Scientist: The target is a phosphoglycerate mutase family protein from Sclerotiniaceae: MALYERIKRHFASPAPGLETRVFVHLMRHGEAYHKLGHVHGQVNPQSYAIPDPFLTDEGNEQAKSAREYMAERCPVPHIVLTSPLARTVETALHVFPTTTSGSITSQPQIVAYDDLRECGPFLCNVRQGVSELADEYNNKGVDFSALSPVIPPMHSVIRAEQRAEMVSKELLRIAKMIRKGGGIWKGVYVKGPAGQSVGWPLRTYVMEDIHIVVISHGTFMKYLLPLSHTFQPFWRKFKAAEIRTYMIDADGHLHETPESKGTRSTTVSRKVSSIFTSASR

The starting minibinder is: SSRSSSAERQVARFEKRFEKEFKSSGGDGSSREVIRAEIEELQKLLESSGSPEAQEMAEQLEKFEERLFRR

Backbone model:
């Protein structure tokens, strides 16, 4: 019985015009202390001298709300990639917390990736050493073994556009590894999806769509997106802990899903209403 | 809660980092003057916020600055 059902799924073809898709859920970190002194939307460049800041109390709450968003859409993605900066790691841990006793939902694999770090030559964008990160987030389920032993310099020699292209290529490589039932990526074993047949003696196929979560920063994530996308009317930066869902094509370009666009329109409407309600603070 | 554990964690990390920089300056007055200015700019930034977390942090940093540069 179980073997027969696996064989049927293994040989089932997608309907014409439907192929196994790769979804990328881009998520900005919650509010962190390098932004706290910005009053009424006014930017103060001096705040960027705060080294590798943690989430604020509000940032923690924003990240917990993002957990609810993901619980409705993709509670267990195939892999979570996070910038190694504290604010993004803490966001990842709020959205995908450590599996607790009695929980039905297990924590997805969470891997820190240096190239997801924020742009700009500021101390807020310089991470801790690998040993310090491992100590700070010990037993929380974040894998830091893909990080360089040398902390990326404050003044990058690689343009942000080039770094984004490298990330896009790595996303495609990771998706391919997941389809094959797993593989080694930067020294980390990337797991295949649960229920994938990698077994005896047949070929391995991915019968379901692949979901990758990327937790990064407002400026860097713009470089992951097509230039034409950022010139669209009503384009705006990611809000703290905001999630937008994209499909990645074979060339590594991200195309936002209609559902994700629709959700942002509803969110914008609510924000405008909240602005007119001064006592709601 | 009215007392922020996030703010306390953040201040402790500021202090640890400034102490490390202070020790690394090797007694160089120019370098220590830069460190003091950085602490004071951070205080000013935090004080300009309407956030109780930020004001709490600024007060703690003021006391830390006094301890670090007493002498």
């Amino acid at each position: 019985m179980a073997l027969y059902e696996r064989i049927k799924r293994h040989f089932a073809s997608p309907a014409p015009g439907l192929e196994t898709r790769v979804f990328v859920h881009l998520m900005r970190h919650g509010e962190a202390y390098h932004k706290l002194g910005h009053v009424h939307g006014q930017v103060n460049p001096q705040s960027y001298a705060i080294p590798d800041p943690f989430l604020t109390d509000e940032g923690n709450e924003q990240a917990k709300s993002a957990r609810e968003y993901m619980a409705e859409r993709c509670p267990v993605p195939h892999i979570v990639l996070t910038s190694p900066l504290a604010r993004t790691v803490e966001t990842a841990l709020h959205v995908f917390p450590t599996t607790t006793s009695g929980s039905i939902t297990s924590q997805p694999q969470i891997v820190a990736y240096d190239d997801l770090r924020e742009c700009g030559p500021f101390l807020c964008n310089v991470r801790q050493g690998v040993s310090e990160l491992a100590d700070e987030y010990n037993n929380k389920g974040v894998d830091f073994s893909a990080l360089s032993p040398v902390i990326p310099p404050m003044h990058s020699v690689i343009r942000a556009e080039q770094r984004a292209e490298m990330v896009s290529k790595e996303l495609l490589r990771i998706a391919k590894m997941i389809r094959k039932g797993g593989g080694i990526w930067k020294g980390v074993y990337v797991k295949g999806p649960a229920g994938q047949s990698v077994g005896w003696p047949l070929r391995t196929y991915v019968m379901e769509d692949i979901h990758i979560v990327v937790i990064s920063h407002g400026t860097f994530m713009k470089y992951l997106l097509p230039l034409s996308h950022t010139f669209q009317p009503f384009w705006r930066k990611f809000k703290a802990a905001e999630i937008r869902t994209y499909m990645i094509d074979a060339d590594g370009h991200l195309h936002e899903t209609p559902e994700s666009k629709g959700t942002r329109s509803t969110t914008v409407s609510r924000k405008v209403s909240s602005i007119f309600t001064s006592a709601s603070r | 809660s009215s007392r922020s554990s996030s703010a306390e964690r953040q201040v402790a990390r500021f202090e640890k980092r400034f102490e490390k920089e202070f020790k690394s300056s090797g007694g160089d007055g120019s370098s220590r003057e830069v460190i003091r200015a950085e602490i004071e700019e951070l205080q000013k930034l935090l004080e300009s916020s309407g956030s109780p977390e930020a004001q709490e942090m600024a007060e703690q940093l003021e006391k830390f600055e006094e301890r670090l540069f007493r002498r």

Colleague: All structures and binding outcomes here are computed predictions, not laboratory measurements.

Scientist: The binder's L45, in helix 2, rests against target G37, N44 and S47. How would you characterise the binding outcome of L45M?

Colleague: Predicted binding is essentially unchanged. Methionine keeps target S47 and trades the other two for Q46 and I50, apparently an even exchange. The starting design remains our reference, the best so far, on which each mutant is built.

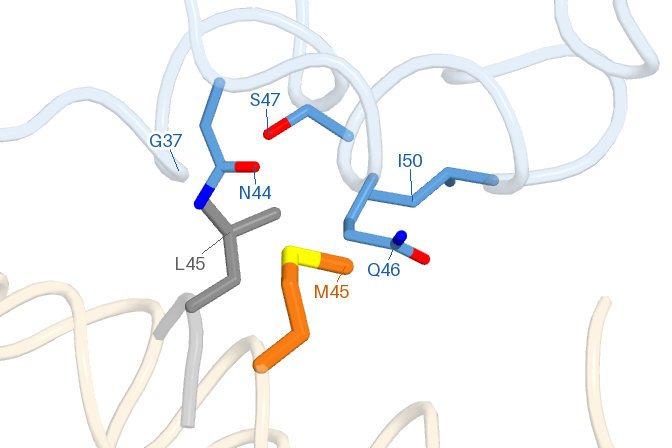
L45M is shown near target G37, N44, Q46, S47 and I50, with the old side chain gray, the new one orange and target residues blue. Only one of the repeated predictions is pictured each time, with dashes for its possible hydrogen bonds; the text counts only contacts that most of the models share.

Scientist: Binder E41 in helix 2 grazes target Q46, and binder A54 in helix 3 touches target L36. Tell me what E41K with A54Y does to affinity.

Colleague: It raises predicted affinity, and both mutations enter the reference. K41 has no lasting target contact, while Y54 lies against target Y33 and L36 and hydrogen-bonds to their backbones. Binder F14 and E53 lose contacts with target P51 and D57, respectively. Tyrosine's ring and hydroxyl could explain the gain, but the two mutations aren't separated.

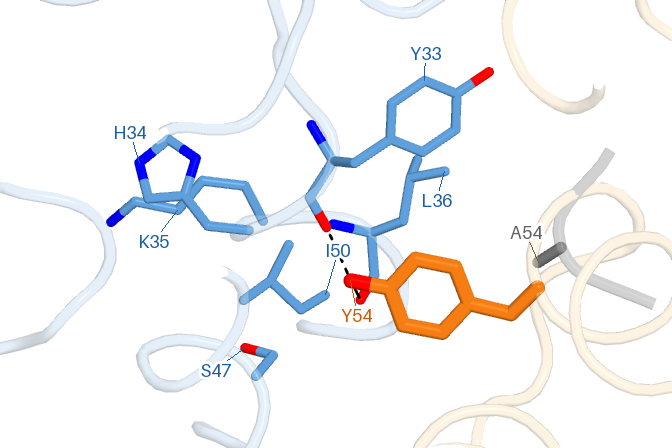
A54Y is shown with target Y33, H34, K35 and L36.

Scientist: Binder R9, in helix 1, leans on target F54 and forms salt bridges with E90 and E136. Binder Y54 holds target Y33 and L36. What does R9V with Y54F do to affinity?

Colleague: It lowers predicted affinity, so the reference stays. The mutant has no reliable placement on the target. Valine removes a positive charge and phenylalanine a hydrogen-bonding hydroxyl, and either loss might be responsible.

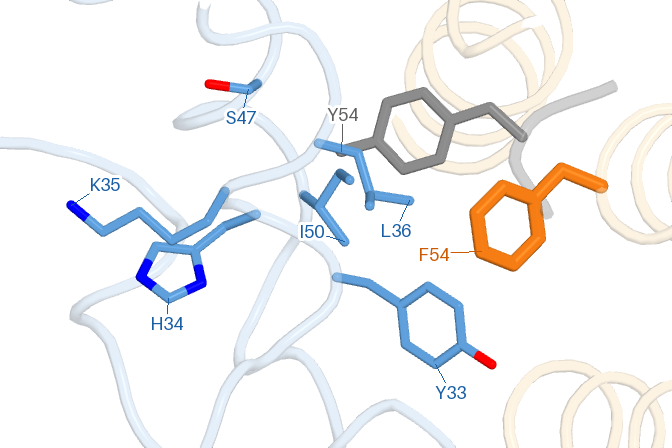
Y54F is shown with target Y33, H34, K35 and L36.

Scientist: In helix 1, binder S5 brushes target D57, and the backbone of binder A7 hydrogen-bonds to target Y33. Should I expect S5D with A7F to leave binding intact, or change it?

Colleague: Expect a change for the worse, so neither is kept. The modelled arrangement is too uncertain to give new contacts. Aspartate may repel target D57, or phenylalanine may crowd target Y33.

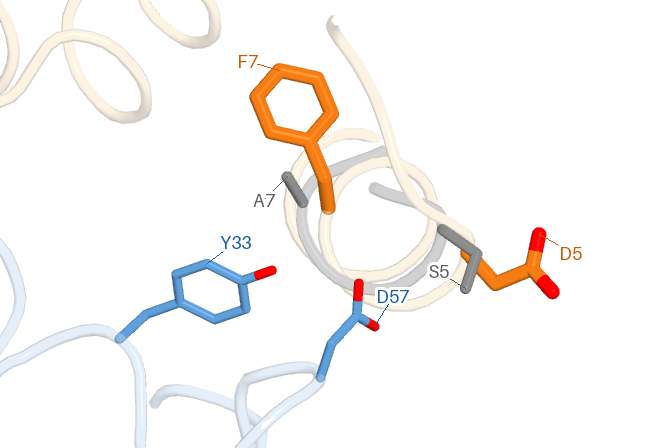
A7F and S5D are shown with target Y33 and D57.

Scientist: Binder R17, further along helix 1, only just reaches target P51. Characterise the outcome of R17P.

Colleague: Predicted binding is impaired, with no dependable bound structure, and arginine stays. Proline lacks the backbone hydrogen a helix relies on, so it probably distorts helix 1, however little the old side chain touches.

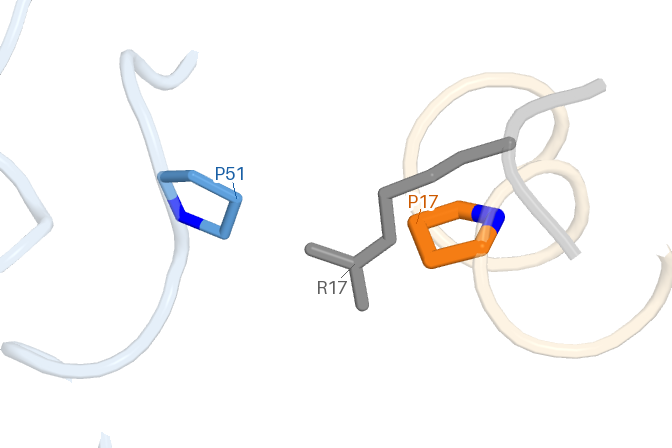
R17P is shown with target P51.

Scientist: Binder S6, in helix 1, touches target Y33, T56 and D57 and hydrogen-bonds to D57 and N60. Binder Y54 engages target Y33 and L36. Tell me what S6W with Y54I does to affinity.

Colleague: It lowers computed affinity sharply, and the reference stands. No trustworthy complex emerges. Tryptophan may be too large for the serine's site, while isoleucine gives up tyrosine's ring and hydroxyl. Either could contribute.

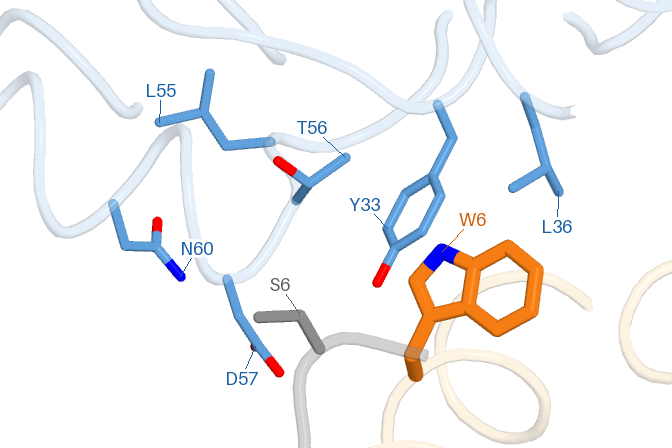
S6W is shown with target Y33, T56, D57 and N60.

Scientist: Binder S6 still has those bonds to target D57 and N60, and binder F14, on the same helix, meets target I50. What does S6A with F14I do to affinity?

Colleague: It raises predicted affinity, making this the reference. A6 only skims target Y33, L55 and D57, so the serine's hydrogen bonds appear dispensable. I14 keeps target I50, binder Q10 gains target I50 and P53, and binder R13 gains target P51. Smaller side chains may let helix 1 settle better, though this pair can't show which mutation matters.

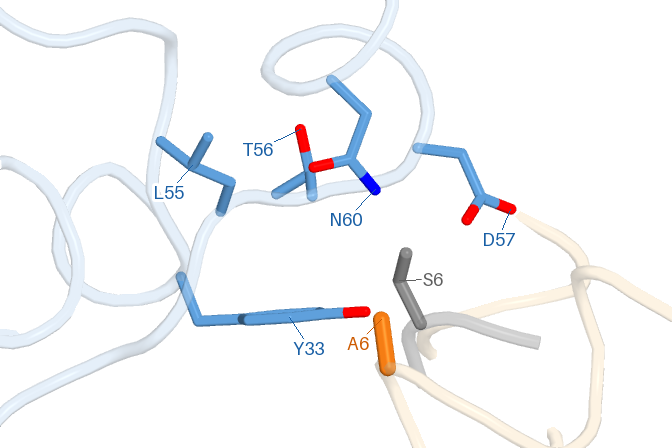
S6A is shown with target Y33, L55, D57 and N60.

Scientist: Binder R9 contacts target F54 and pairs with E90 and E136. Should I expect R9K to leave binding intact, or change it?

Colleague: Expect a change for the better, and K9 joins the reference. Lysine retains target F54 and the E90 salt bridge but loses E136. A positive charge suits this acidic patch, although the contacts don't explain why lysine does better.

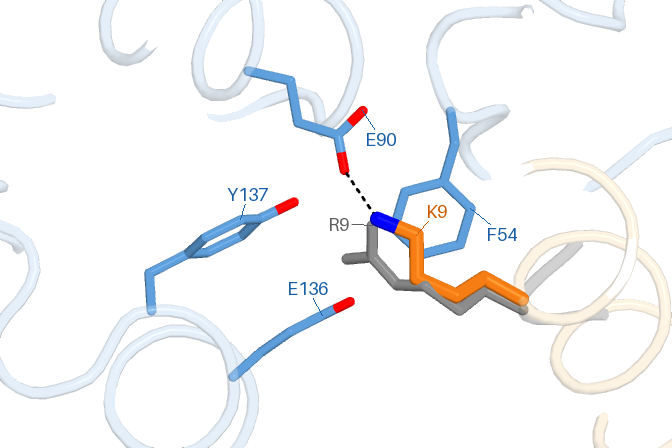
R9K is shown with target F54, E90, E136 and Y137.

Scientist: In this reference, binder L45 sits against target L36, Q46 and S47. Characterise L45M here.

Colleague: Predicted binding improves, and M45 is carried forward. It touches target N44, Q46 and S47. Binder Q10 gains a hydrogen bond to the backbone of target P51, which binder I14 now touches too, and binder S51 replaces binder L46 against target L36. The same mutation makes little difference in the starting design, so flexible methionine seems to help only with suitable surroundings.

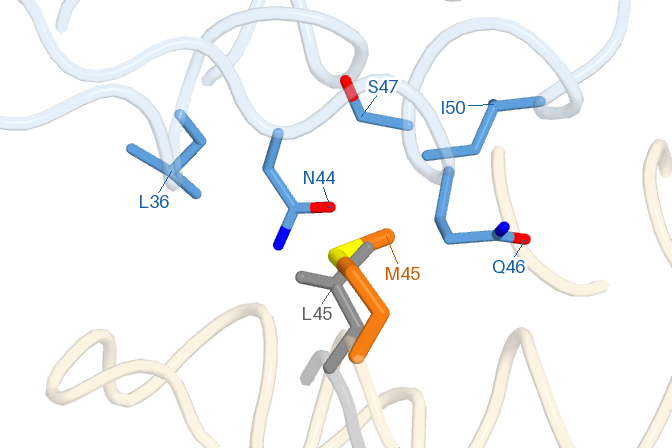
L45M is shown with target L36, N44, Q46 and S47.

Scientist: Binder Q10, in helix 1, nestles among target Y33, I50, P53 and F54, hydrogen-bonding to the backbones of P51 and F54. Binder S51, in a loop, touches target L36. Tell me what Q10L with S51D does to affinity.

Colleague: It greatly lowers predicted affinity, and both are dropped. The binder's position becomes uncertain. Leucine cannot supply glutamine's hydrogen bonds, a plausible cause, but placing a charge beside target L36 could also hurt.

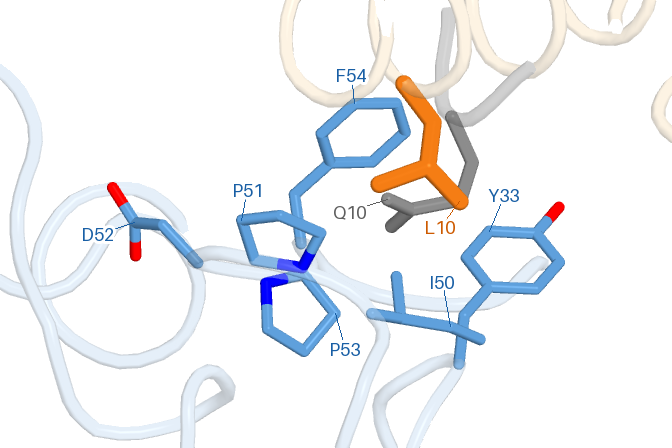
Q10L is shown with target Y33, I50, P51, P53 and F54.

Scientist: Binder M45 lies along target N44, Q46 and S47, and binder S51 meets target L36. What does M45H with S51M do to affinity?

Colleague: It lowers modelled affinity, so the reference holds. H45 touches target L36, N44 and Q46 and hydrogen-bonds to N44 and S47, while binder M51 hardly reaches target L36. The new bonds may not repay the cost of taking polar groups out of water, or the binder's loop may prefer serine.

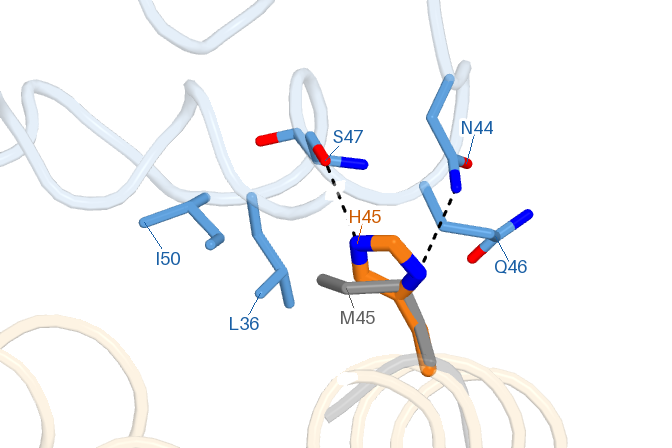
M45H is shown with target L36, N44, Q46 and S47.

Scientist: Binder F22, in helix 1, makes no consistent target contact. Should I expect F22Y to leave binding intact, or change it?

Colleague: Expect it to stay about the same, and the reference keeps F22. Tyrosine doesn't engage the target either, which probably explains the result, although binder Y54 picks up target G37.

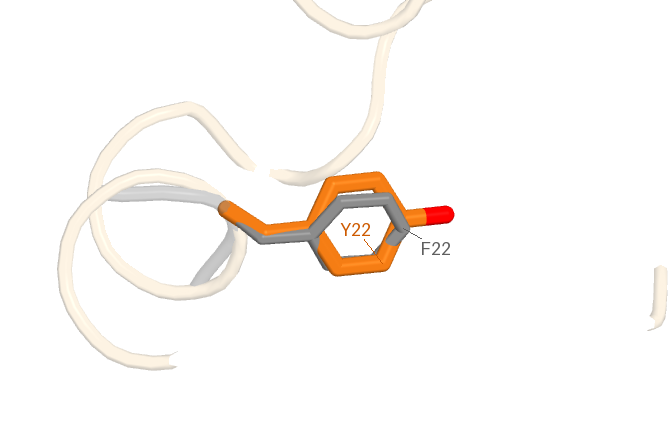
F22Y is shown with no target residue close enough to draw.

Scientist: Binder R13, in helix 1, touches target P51, D52, F54 and Q128, bonds to D52's backbone, and forms salt bridges with D52 and E136. Binder I14 covers target I50 and P51. Characterise R13K with I14M.

Colleague: Predicted binding is severely impaired, and neither is kept. K13 holds target D52 and F54 but loses P51, Q128 and E136, while M14 retains only target P51. Binder R17 loses its bond to target A49, which binder L42 now touches, and binder M45 trades target N44 for I50. Arginine's broad charged tip may span more than lysine can, but the methionine could share the blame.

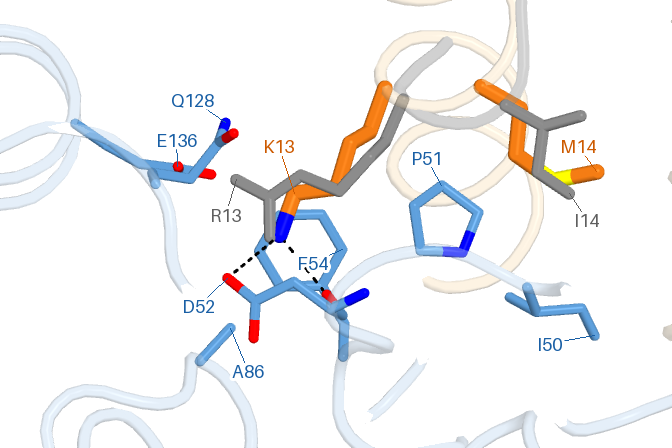
R13K and I14M are shown with target I50, P51, D52, F54, Q128 and E136.

Scientist: Binder Y54 presses against target Y33 and L36 and bonds to Y33's backbone. Tell me what Y54N alone does to affinity.

Colleague: It lowers predicted affinity, so tyrosine stays. Asparagine keeps only target L36, and binder Q10 loses its bond to target P51. Polarity alone seems insufficient without the ring's reach and surface.

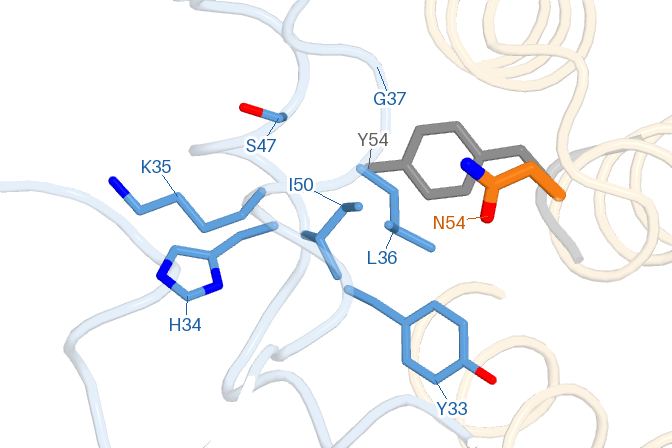
Y54N is shown with target Y33, H34, K35, L36 and G37.

Scientist: Binder I14 contacts target I50 and P51. What does I14F, restoring the original residue, do to affinity?

Colleague: It lowers computed affinity by a large margin, and I14 remains. Phenylalanine touches only target I50. Binder Q10 loses its bond to target P51, and binder R13 loses packing against target P51 and D52, though binder A6 gains target T56 and D57. The bulky ring probably shifts helix 1 on this target loop, which supports a role for F14I in the earlier gain.

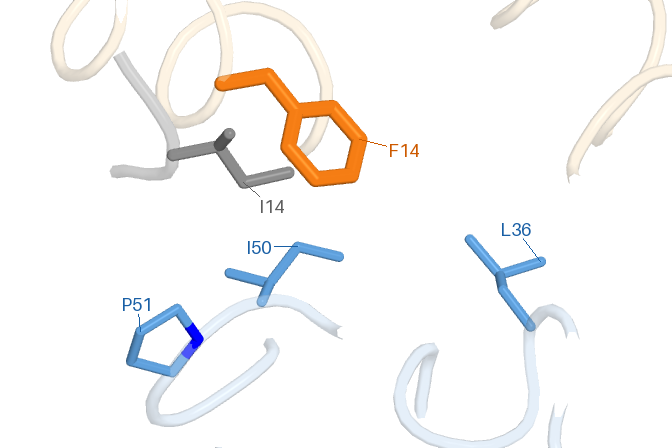
I14F is shown with target L36, I50 and P51.

Scientist: Binder Q10 sits among target Y33, I50, P53 and F54, bonding to the P51 and F54 backbones. Should I expect Q10I to leave binding intact, or change it?

Colleague: Expect a large change for the worse, with no credible bound arrangement, so glutamine stays. This time position 10 changes alone. Its amide likely satisfies target backbone groups that neither isoleucine nor leucine can.

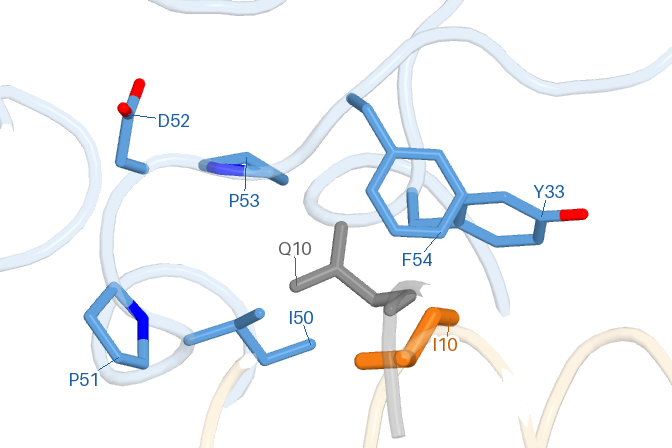
Q10I is shown with target Y33, I50, P51, P53 and F54.

Scientist: Binder S4, in the loop before helix 1, hydrogen-bonds to target D57. Binder K9 touches target F54 and pairs with E90. Characterise S4H with K9D.

Colleague: Predicted binding is heavily impaired, and the reference is unchanged. The new contacts can't be trusted. Aspartate would probably repel target E90 and E136, though replacing the serine may also cost something.

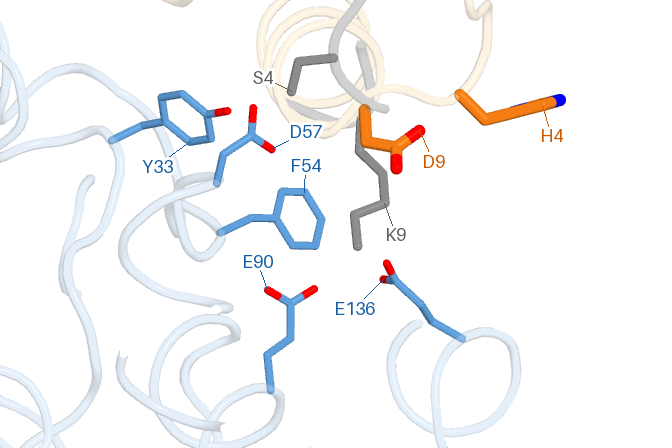
K9D and S4H are laid onto the reference's pose, with target Y33, F54, D57, E90 and E136.

Scientist: Which design is best overall?

Colleague: The one carrying S6A, R9K, F14I, E41K, L45M and A54Y. It is predicted to bind far better than the start, with a confidently modelled interface.

Its sequence is: SSRSSAAEKQVARIEKRFEKEFKSSGGDGSSREVIRAEIEKLQKMLESSGSPEYQEMAEQLEKFEERLFRR

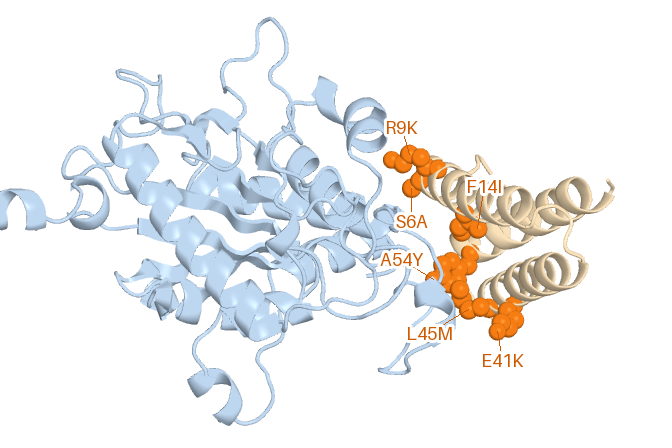
The final complex shows the target in pale blue and the binder in pale orange, with side chains that differ from the start as orange spheres.

Scientist: What does this target want from a binder?

Colleague: The predictions favor an unbroken helix 1 along the target loop from I50 to F54. On the binder, that means glutamine at 10 for backbone hydrogen bonds, and isoleucine rather than phenylalanine at 14 against target I50 and P51. They also favor positive charges, with lysine at 9 facing target E90 and arginine at 13 reaching target D52 and E136, though position 13 is never changed alone.

Elsewhere on the binder, they favor tyrosine at 54 against target Y33 and L36 and, in the improved background, methionine at 45 beside target N44, Q46 and S47. Small alanines at 6 and 7 fit next to target Y33.

Single mutations argue against binder isoleucine at 10, phenylalanine at 14, proline at 17 and asparagine at 54. Paired mutations suggest, less firmly, avoiding bulky rings at 6 and 7 and a neutral or acidic residue at 9.